The target is a hemerythrin-like domain-containing protein from Rhodospirillales.

Target sequence: MPIHWRDAMSVGNEMIDEDHKKLFLLVNLYEGAIAKHNLFELKVAFQGLMEYTAQHFEREEKLQSAICMPGASGHRQEHRELVSRLENFNRTLNDASQPRISIEVASKFLHDWIVSHVLKSDMKMRPLLTGTPR

Starting nanobody, numbered sequentially along the chain: QVQLQESGGGLVQAGGSLRLSCAASGSIIEKYGSGWYRQAPGKQRELVAAINTLGIKYYANSVKGRFTISRDNAANTVYLQMNSLKPEDTAVYYCNVHPPGSSENEDSYWGQGTQVTVSS

In silico complex, binder last:
């Protein structure tokens, strides 16, 4: 199921919010390529998602350092783990020696991947970025 | 009935540049995913660069930073700009297009190929 941006998802930073919007687009594109079983589209979508994810994480880590965000070191480790999880998922998806992953399983993984970090972890920055009380 | 015509191949010294073109019959480049494949002697054909209908690009690791895929929808043409060429880039380069959402075995079209030779 496609993920759609809503204003309630804003962390109060335009750069990060735009990154999140593009990540949703790229996740939806990758999910669609999985559903169609098209290897050309899978390669394009996965590389686009991985590259943008790395760029987004770099921008976010720099922002967290600049605002002295508590827990920034643990957040960087979480980013490395998220990258590894996506890489492993794609490797499993393309492993012909295993049963094909259903679109329902893939959608749940991708939704959990993007919601659990991008929206939940990143929302912790909102009080520091907007001046809104915790 | 899509016809693809590659051009721009040839012999170039290492470190040089070439620009490959793939002109398609009909107005299909805007609506189709496009890619460049290459095949060196004794090796399997590999996808080198691709651009989908949304403009998202793929590059093989061996060419990242040196090759650029682009398209011109008005000219119905896909390009591969190849910079900093190496002898390892020597191969026949093939243009390929396919409609989005098709199975990988249907409605795909291939050019006849253009030779690129990079001398040391």

Every structure and outcome here comes from computed models of the complex, with nothing measured.

## Trial 1: S102T and S103Y

We begin in the nanobody's CDR3 with S102T and S103Y, which together are predicted to boost binding over the starting design. Position 102 hydrogen-bonds to target N38 through its backbone, and threonine keeps that bond. The visible difference is next door: S103 has no lasting contact with the target, whereas Y103 lies against target K36 and H37. A broad aromatic ring can cover surface that serine cannot reach, which may explain the gain, although we cannot divide the credit between the replacements. Both are carried forward, and this design becomes our reference, the best so far.

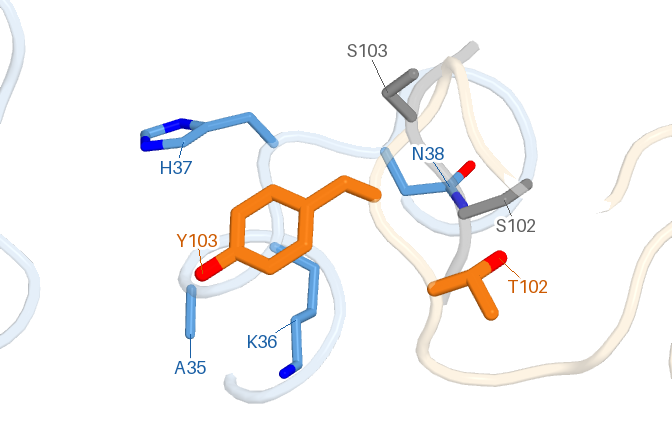
S102T and S103Y beside target K36, H37 and N38, with old side chains in gray, new ones in orange and target residues in blue. Each close-up shows one of several predicted models, with close polar atoms joined by dashes; a bond that most other predictions lack is treated as absent in the text.

## Trial 2: S34A and Y58N

Next we pair S34A in CDR1 with Y58N in CDR2, and the design ranks far worse. The model cannot place it on the target with any confidence, so we have only the old contacts to reason from. Binder S34 merely grazes target F40, but Y58 spreads across target K43, V44 and Q47. Shrinking that ring to a small amide is the likelier cause, though S34A may contribute. We keep neither.

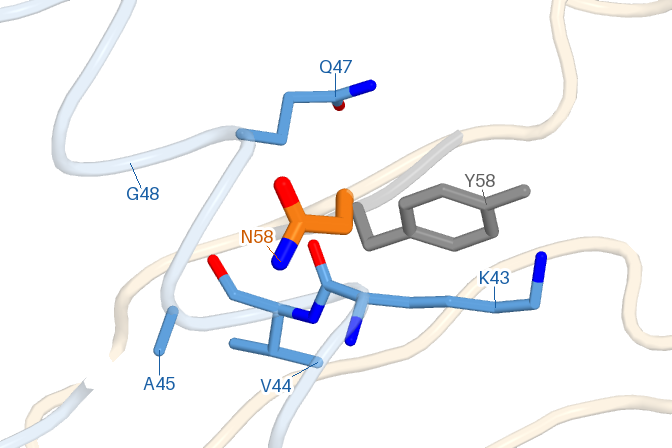
Y58N, laid onto the earlier design's pose, near target K43, V44 and Q47.

## Trial 3: H98Q

With H98Q alone, in CDR3, the nanobody is more likely to bind, by the model. The histidine rests against target F40 and E41. Glutamine gives up the E41 contact, stays against F40 and adds a hydrogen bond to target N38, a natural partner for a flexible amide.

Further along the loop, binder E104 gains a backbone-to-backbone hydrogen bond with target K36, a contact with target H37 and a salt bridge to target R100. The benefit may therefore come from both the new bond at 98 and a better seated loop. Q98 joins the reference.

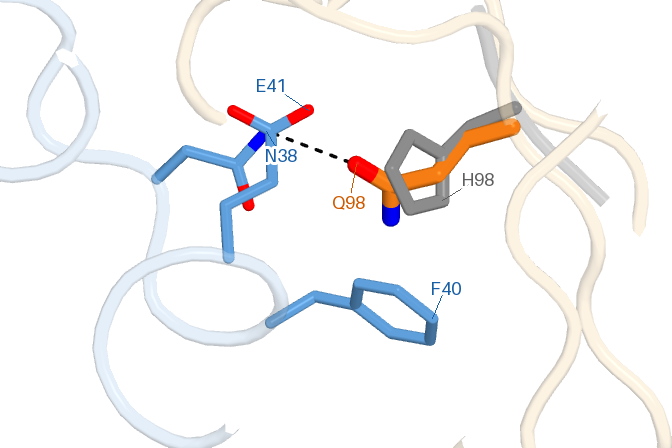
H98Q with target N38, F40 and E41.

## Trial 4: G35S and P99I

Now take G35S in CDR1 and P99I in CDR3. This variant underperforms badly in silico, and no reliable complex emerges. In the reference, G35 only brushes target F40 and P99 only brushes target E41, so lost contacts hardly explain it. Glycine leaves room and proline restrains the backbone, so crowding or a change of loop shape is possible. Both replacements are dropped.

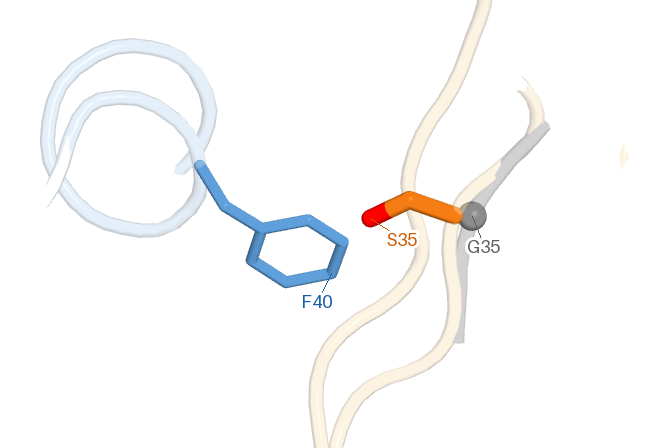
G35S, laid onto the earlier design's pose, near target F40.

## Trial 5: G33D and G35D

The CDR1 replacements G33D and G35D are predicted to diminish binding sharply, leaving the nanobody without a dependable position on the target. Both glycines sit at the fringe of target F40. Aspartates there would bring negative charge up to a hydrophobic ring and close to target E41, which seems a poor match. Position 35 has now changed in two heavily penalized variants, but never alone. The reference stays.

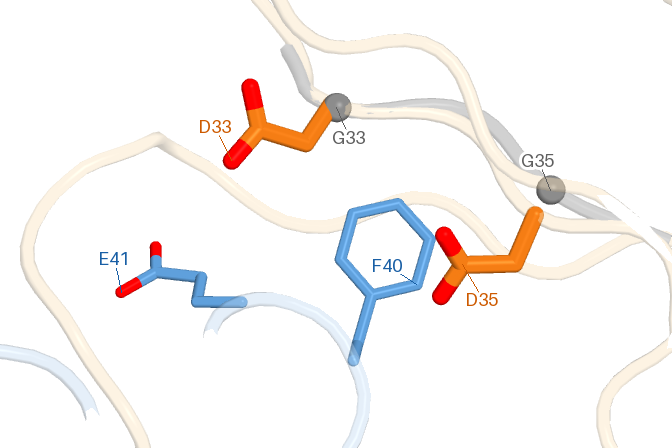
G33D and G35D, laid onto the earlier design's pose, near target F40 and E41.

## Trial 6: N52T

Here is a single replacement in CDR2, N52T, and it ranks far worse, with no trustworthy docked structure. Binder N52 lies against target V44. You might expect threonine's methyl group to suit a valine, but threonine branches right next to the backbone, and that shape may disturb the local fit or the loop itself. The contacts do not settle the mechanism, yet this time we know which replacement is responsible. We keep N52.

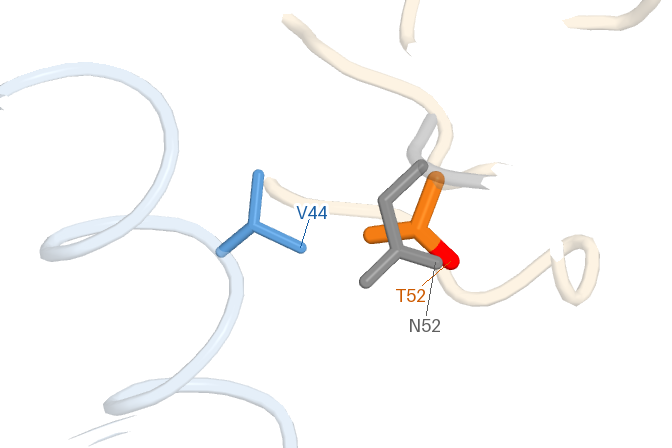
N52T, laid onto the earlier design's pose, near target V44.

## Trial 7: Y58L and Y59R

Staying in CDR2, we try Y58L with Y59R. By the model, the result is much less likely to bind, and its placement is uncertain. Binder Y59 hydrogen-bonds to target Q47 through its backbone, which arginine could in principle do too. Leucine at 58, however, lacks the length and flat face with which tyrosine covers target K43, V44 and Q47. That suggests hydrophobicity alone is not enough here. Neither replacement goes forward.

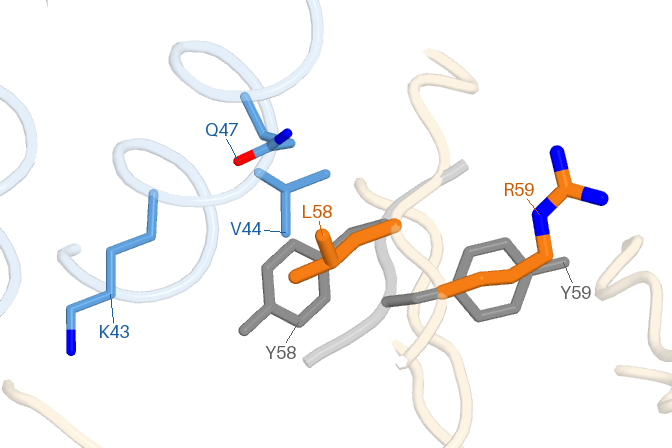
Y58L and Y59R with target K43, V44 and Q47.

## Trial 8: G33N and L54Y

G33N in CDR1, combined with L54Y in CDR2, outperforms the reference in silico. Where glycine only skimmed target F40, N33 sits against the ring and hydrogen-bonds to target E41. Unlike the aspartate we tried earlier, asparagine is neutral and can donate a hydrogen bond to a carboxylate. Meanwhile Y54 settles onto target L25 and L29, a hydrophobic patch that L54 scarcely reached.

Elsewhere, binder I56 meets target L26, framework K64 forms a salt bridge with target E51, and the backbone of binder G101 bonds to target K36. The bridge from binder E104 to target R100 is lost. Either replacement could drive the gain, and both enter the reference.

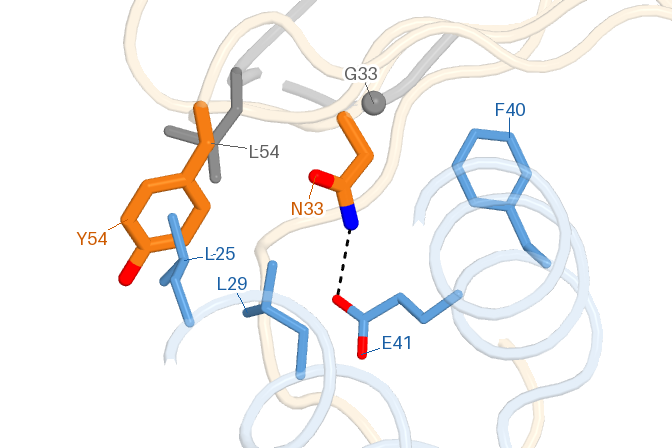
G33N and L54Y with target L25, L29, F40 and E41.

## Trial 9: G55D and N105G

With G55D in CDR2 and N105G in CDR3, the ranking is about the same. Position 55 has no persistent target contact as either glycine or aspartate. Binder N105 lightly touches target N38 and F40, and glycine gives that up at no evident cost. These positions look peripheral, and we leave the reference as it is.

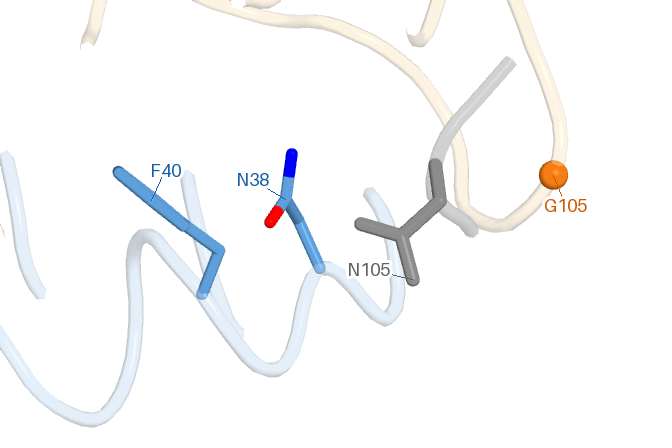
N105G near target N38 and F40.

## Trial 10: Q98L

We return to position 98 with Q98L, which is predicted to diminish binding. Leucine still lies against target F40, but its side chain cannot make glutamine's hydrogen bond to target N38. Notice that histidine, leucine and glutamine all touch F40, while only glutamine makes that bond, and it outranks each of the others. The polar link is thus the probable advantage, and Q98 stays.

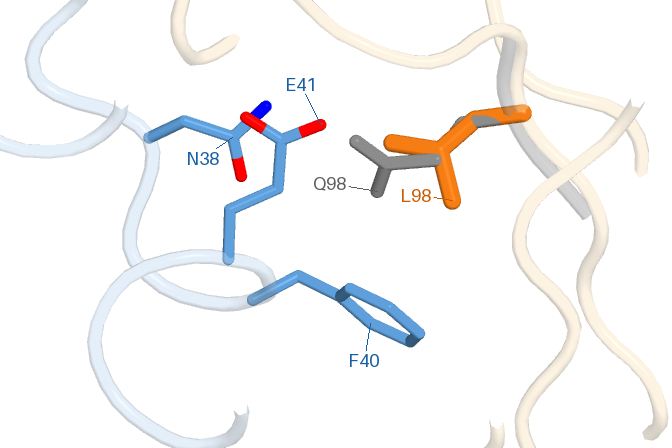
Q98L with target N38, F40 and E41.

## Trial 11: Y59R and Y103H

Y59R, this time paired with Y103H, performs about as well as the reference in silico. R59 retains the backbone hydrogen bond to target Q47, and H103 lies against target K36 as the tyrosine does, so a smaller ring appears to serve. The tolerance of R59 also points to Y58L as the trouble in trial 7, although the reference has changed since then. Neither replacement is adopted.

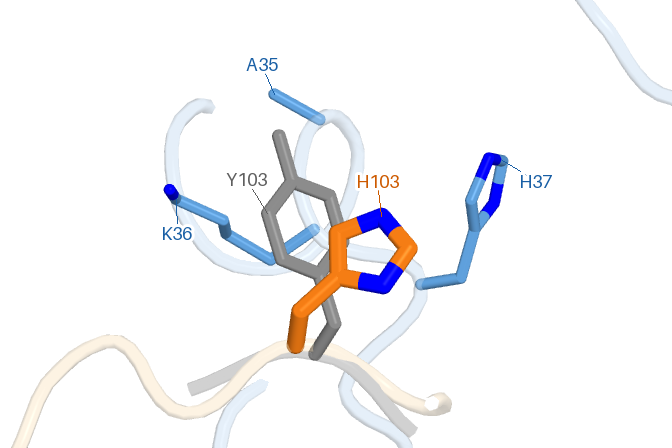
Y103H with target A35, K36 and H37.

## Trial 12: N52Y and Y58D

Put N52Y together with Y58D, and the design ranks far worse, with no credible arrangement of the complex. Both original residues touch target V44. Tyrosine at 52 may be too bulky for that space, while aspartate at 58 removes the ring and brings charge to a partly hydrophobic surface. We cannot separate these effects, but they agree with the earlier losses at both positions. We discard the pair.

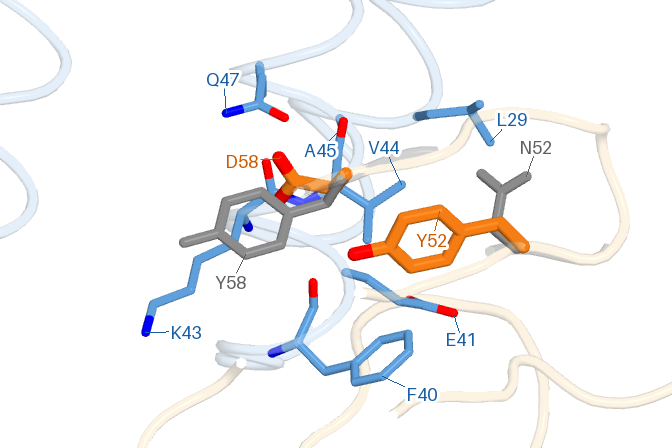
N52Y and Y58D, laid onto the earlier design's pose, near target K43, V44 and Q47.

## Trial 13: K57T

K57T, in CDR2, leaves predicted binding essentially unchanged. Lysine and threonine alike make only glancing contact with target Q47. The backbone bond from binder G101 to target K36 disappears without a clear penalty. So a residue can sit between the interface positions 56 and 58 and apparently contribute little itself. The reference keeps K57.

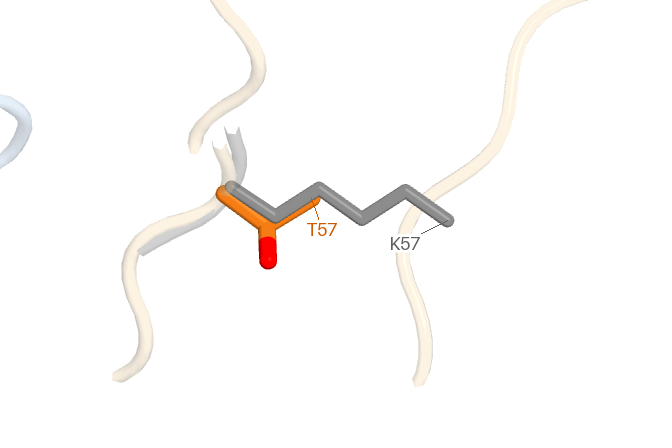
Close-up of K57T, with no target residue near enough to be drawn.

## Trial 14: D107N

By the model, D107N in CDR3 is about as likely to bind as the reference. Neither side chain engages the target consistently. Nearby, binder Y103 regains contact with target H37, and binder E104 touches target L39 and hydrogen-bonds to its backbone. Extra contacts, then, do not necessarily improve a ranking. D107 remains.

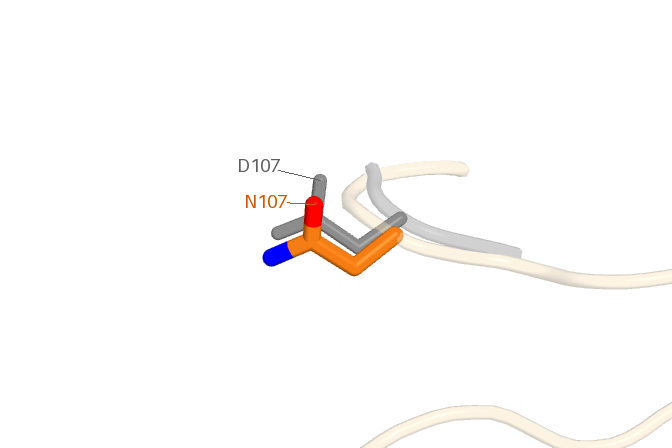
Close-up of D107N, with no target residue near enough to be drawn.

## Trial 15: T102Q

The replacement T102Q ranks roughly level with the reference. By now T102 hydrogen-bonds to target N38 through both its backbone and its side chain, and glutamine preserves only the backbone bond. Since serine makes that bond too, the position of the main chain probably matters more than the side chain. We retain T102.

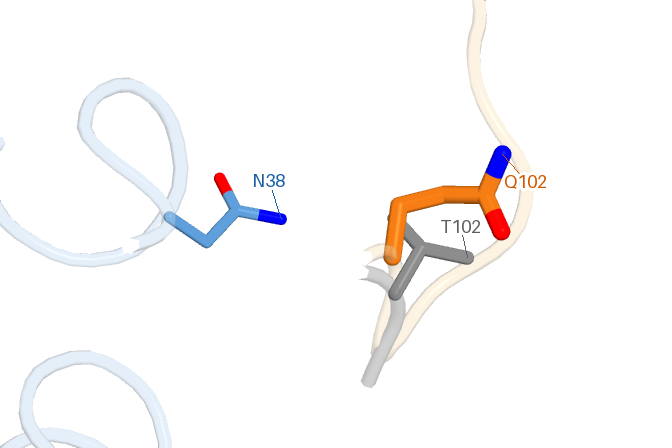
T102Q with target N38.

## What this target wants

The best design overall is the one from trial 8, carrying G33N, L54Y, H98Q, S102T and S103Y. It ranks far better than the start, and its interface is predicted with confidence.

Final sequence: QVQLQESGGGLVQAGGSLRLSCAASGSIIEKYNSGWYRQAPGKQRELVAAINTYGIKYYANSVKGRFTISRDNAANTVYLQMNSLKPEDTAVYYCNVQPPGTYENEDSYWGQGTQVTVSS

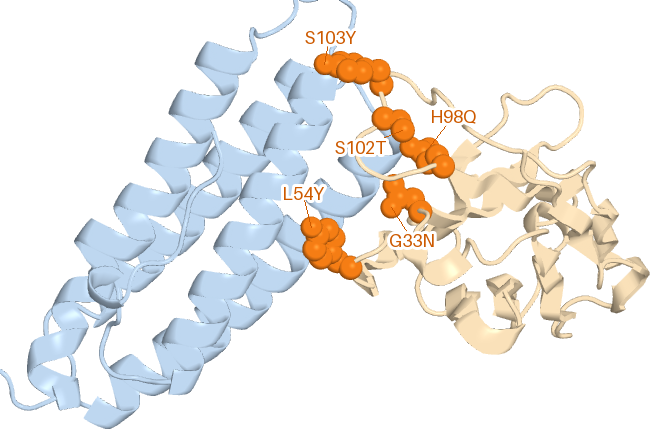
The whole final complex, with the target in pale blue, the binder in pale orange and side chains that differ from the start as orange spheres.

The predictions favor a binder that surrounds target F40, here with N33, Y37, L47, A50 and Q98. At the polar rim of that site they favor neutral amides: Q98 bonding to target N38 and, with less certain credit, N33 bonding to target E41.

Along the target's helices, the favored CDR2 keeps N52 against V44 and the Y58 ring across K43, V44 and Q47. Binder Y54 and I56 cover the target's leucines at 25, 26 and 29, and binder K64 supplies a positive charge for target E51. Binder positions 59, 101, 102 and 104 hydrogen-bond largely through their backbones, while either ring tested at 103 suits target K36.

The predictions argue against replacing N52, removing the ring at 58 or putting leucine at 98. More tentatively, since the evidence comes from paired replacements, they discourage enlarging G35, changing P99 or placing acidic side chains beside target F40 and E41. The replacements tried at 55, 57, 105 and 107 make little predicted difference.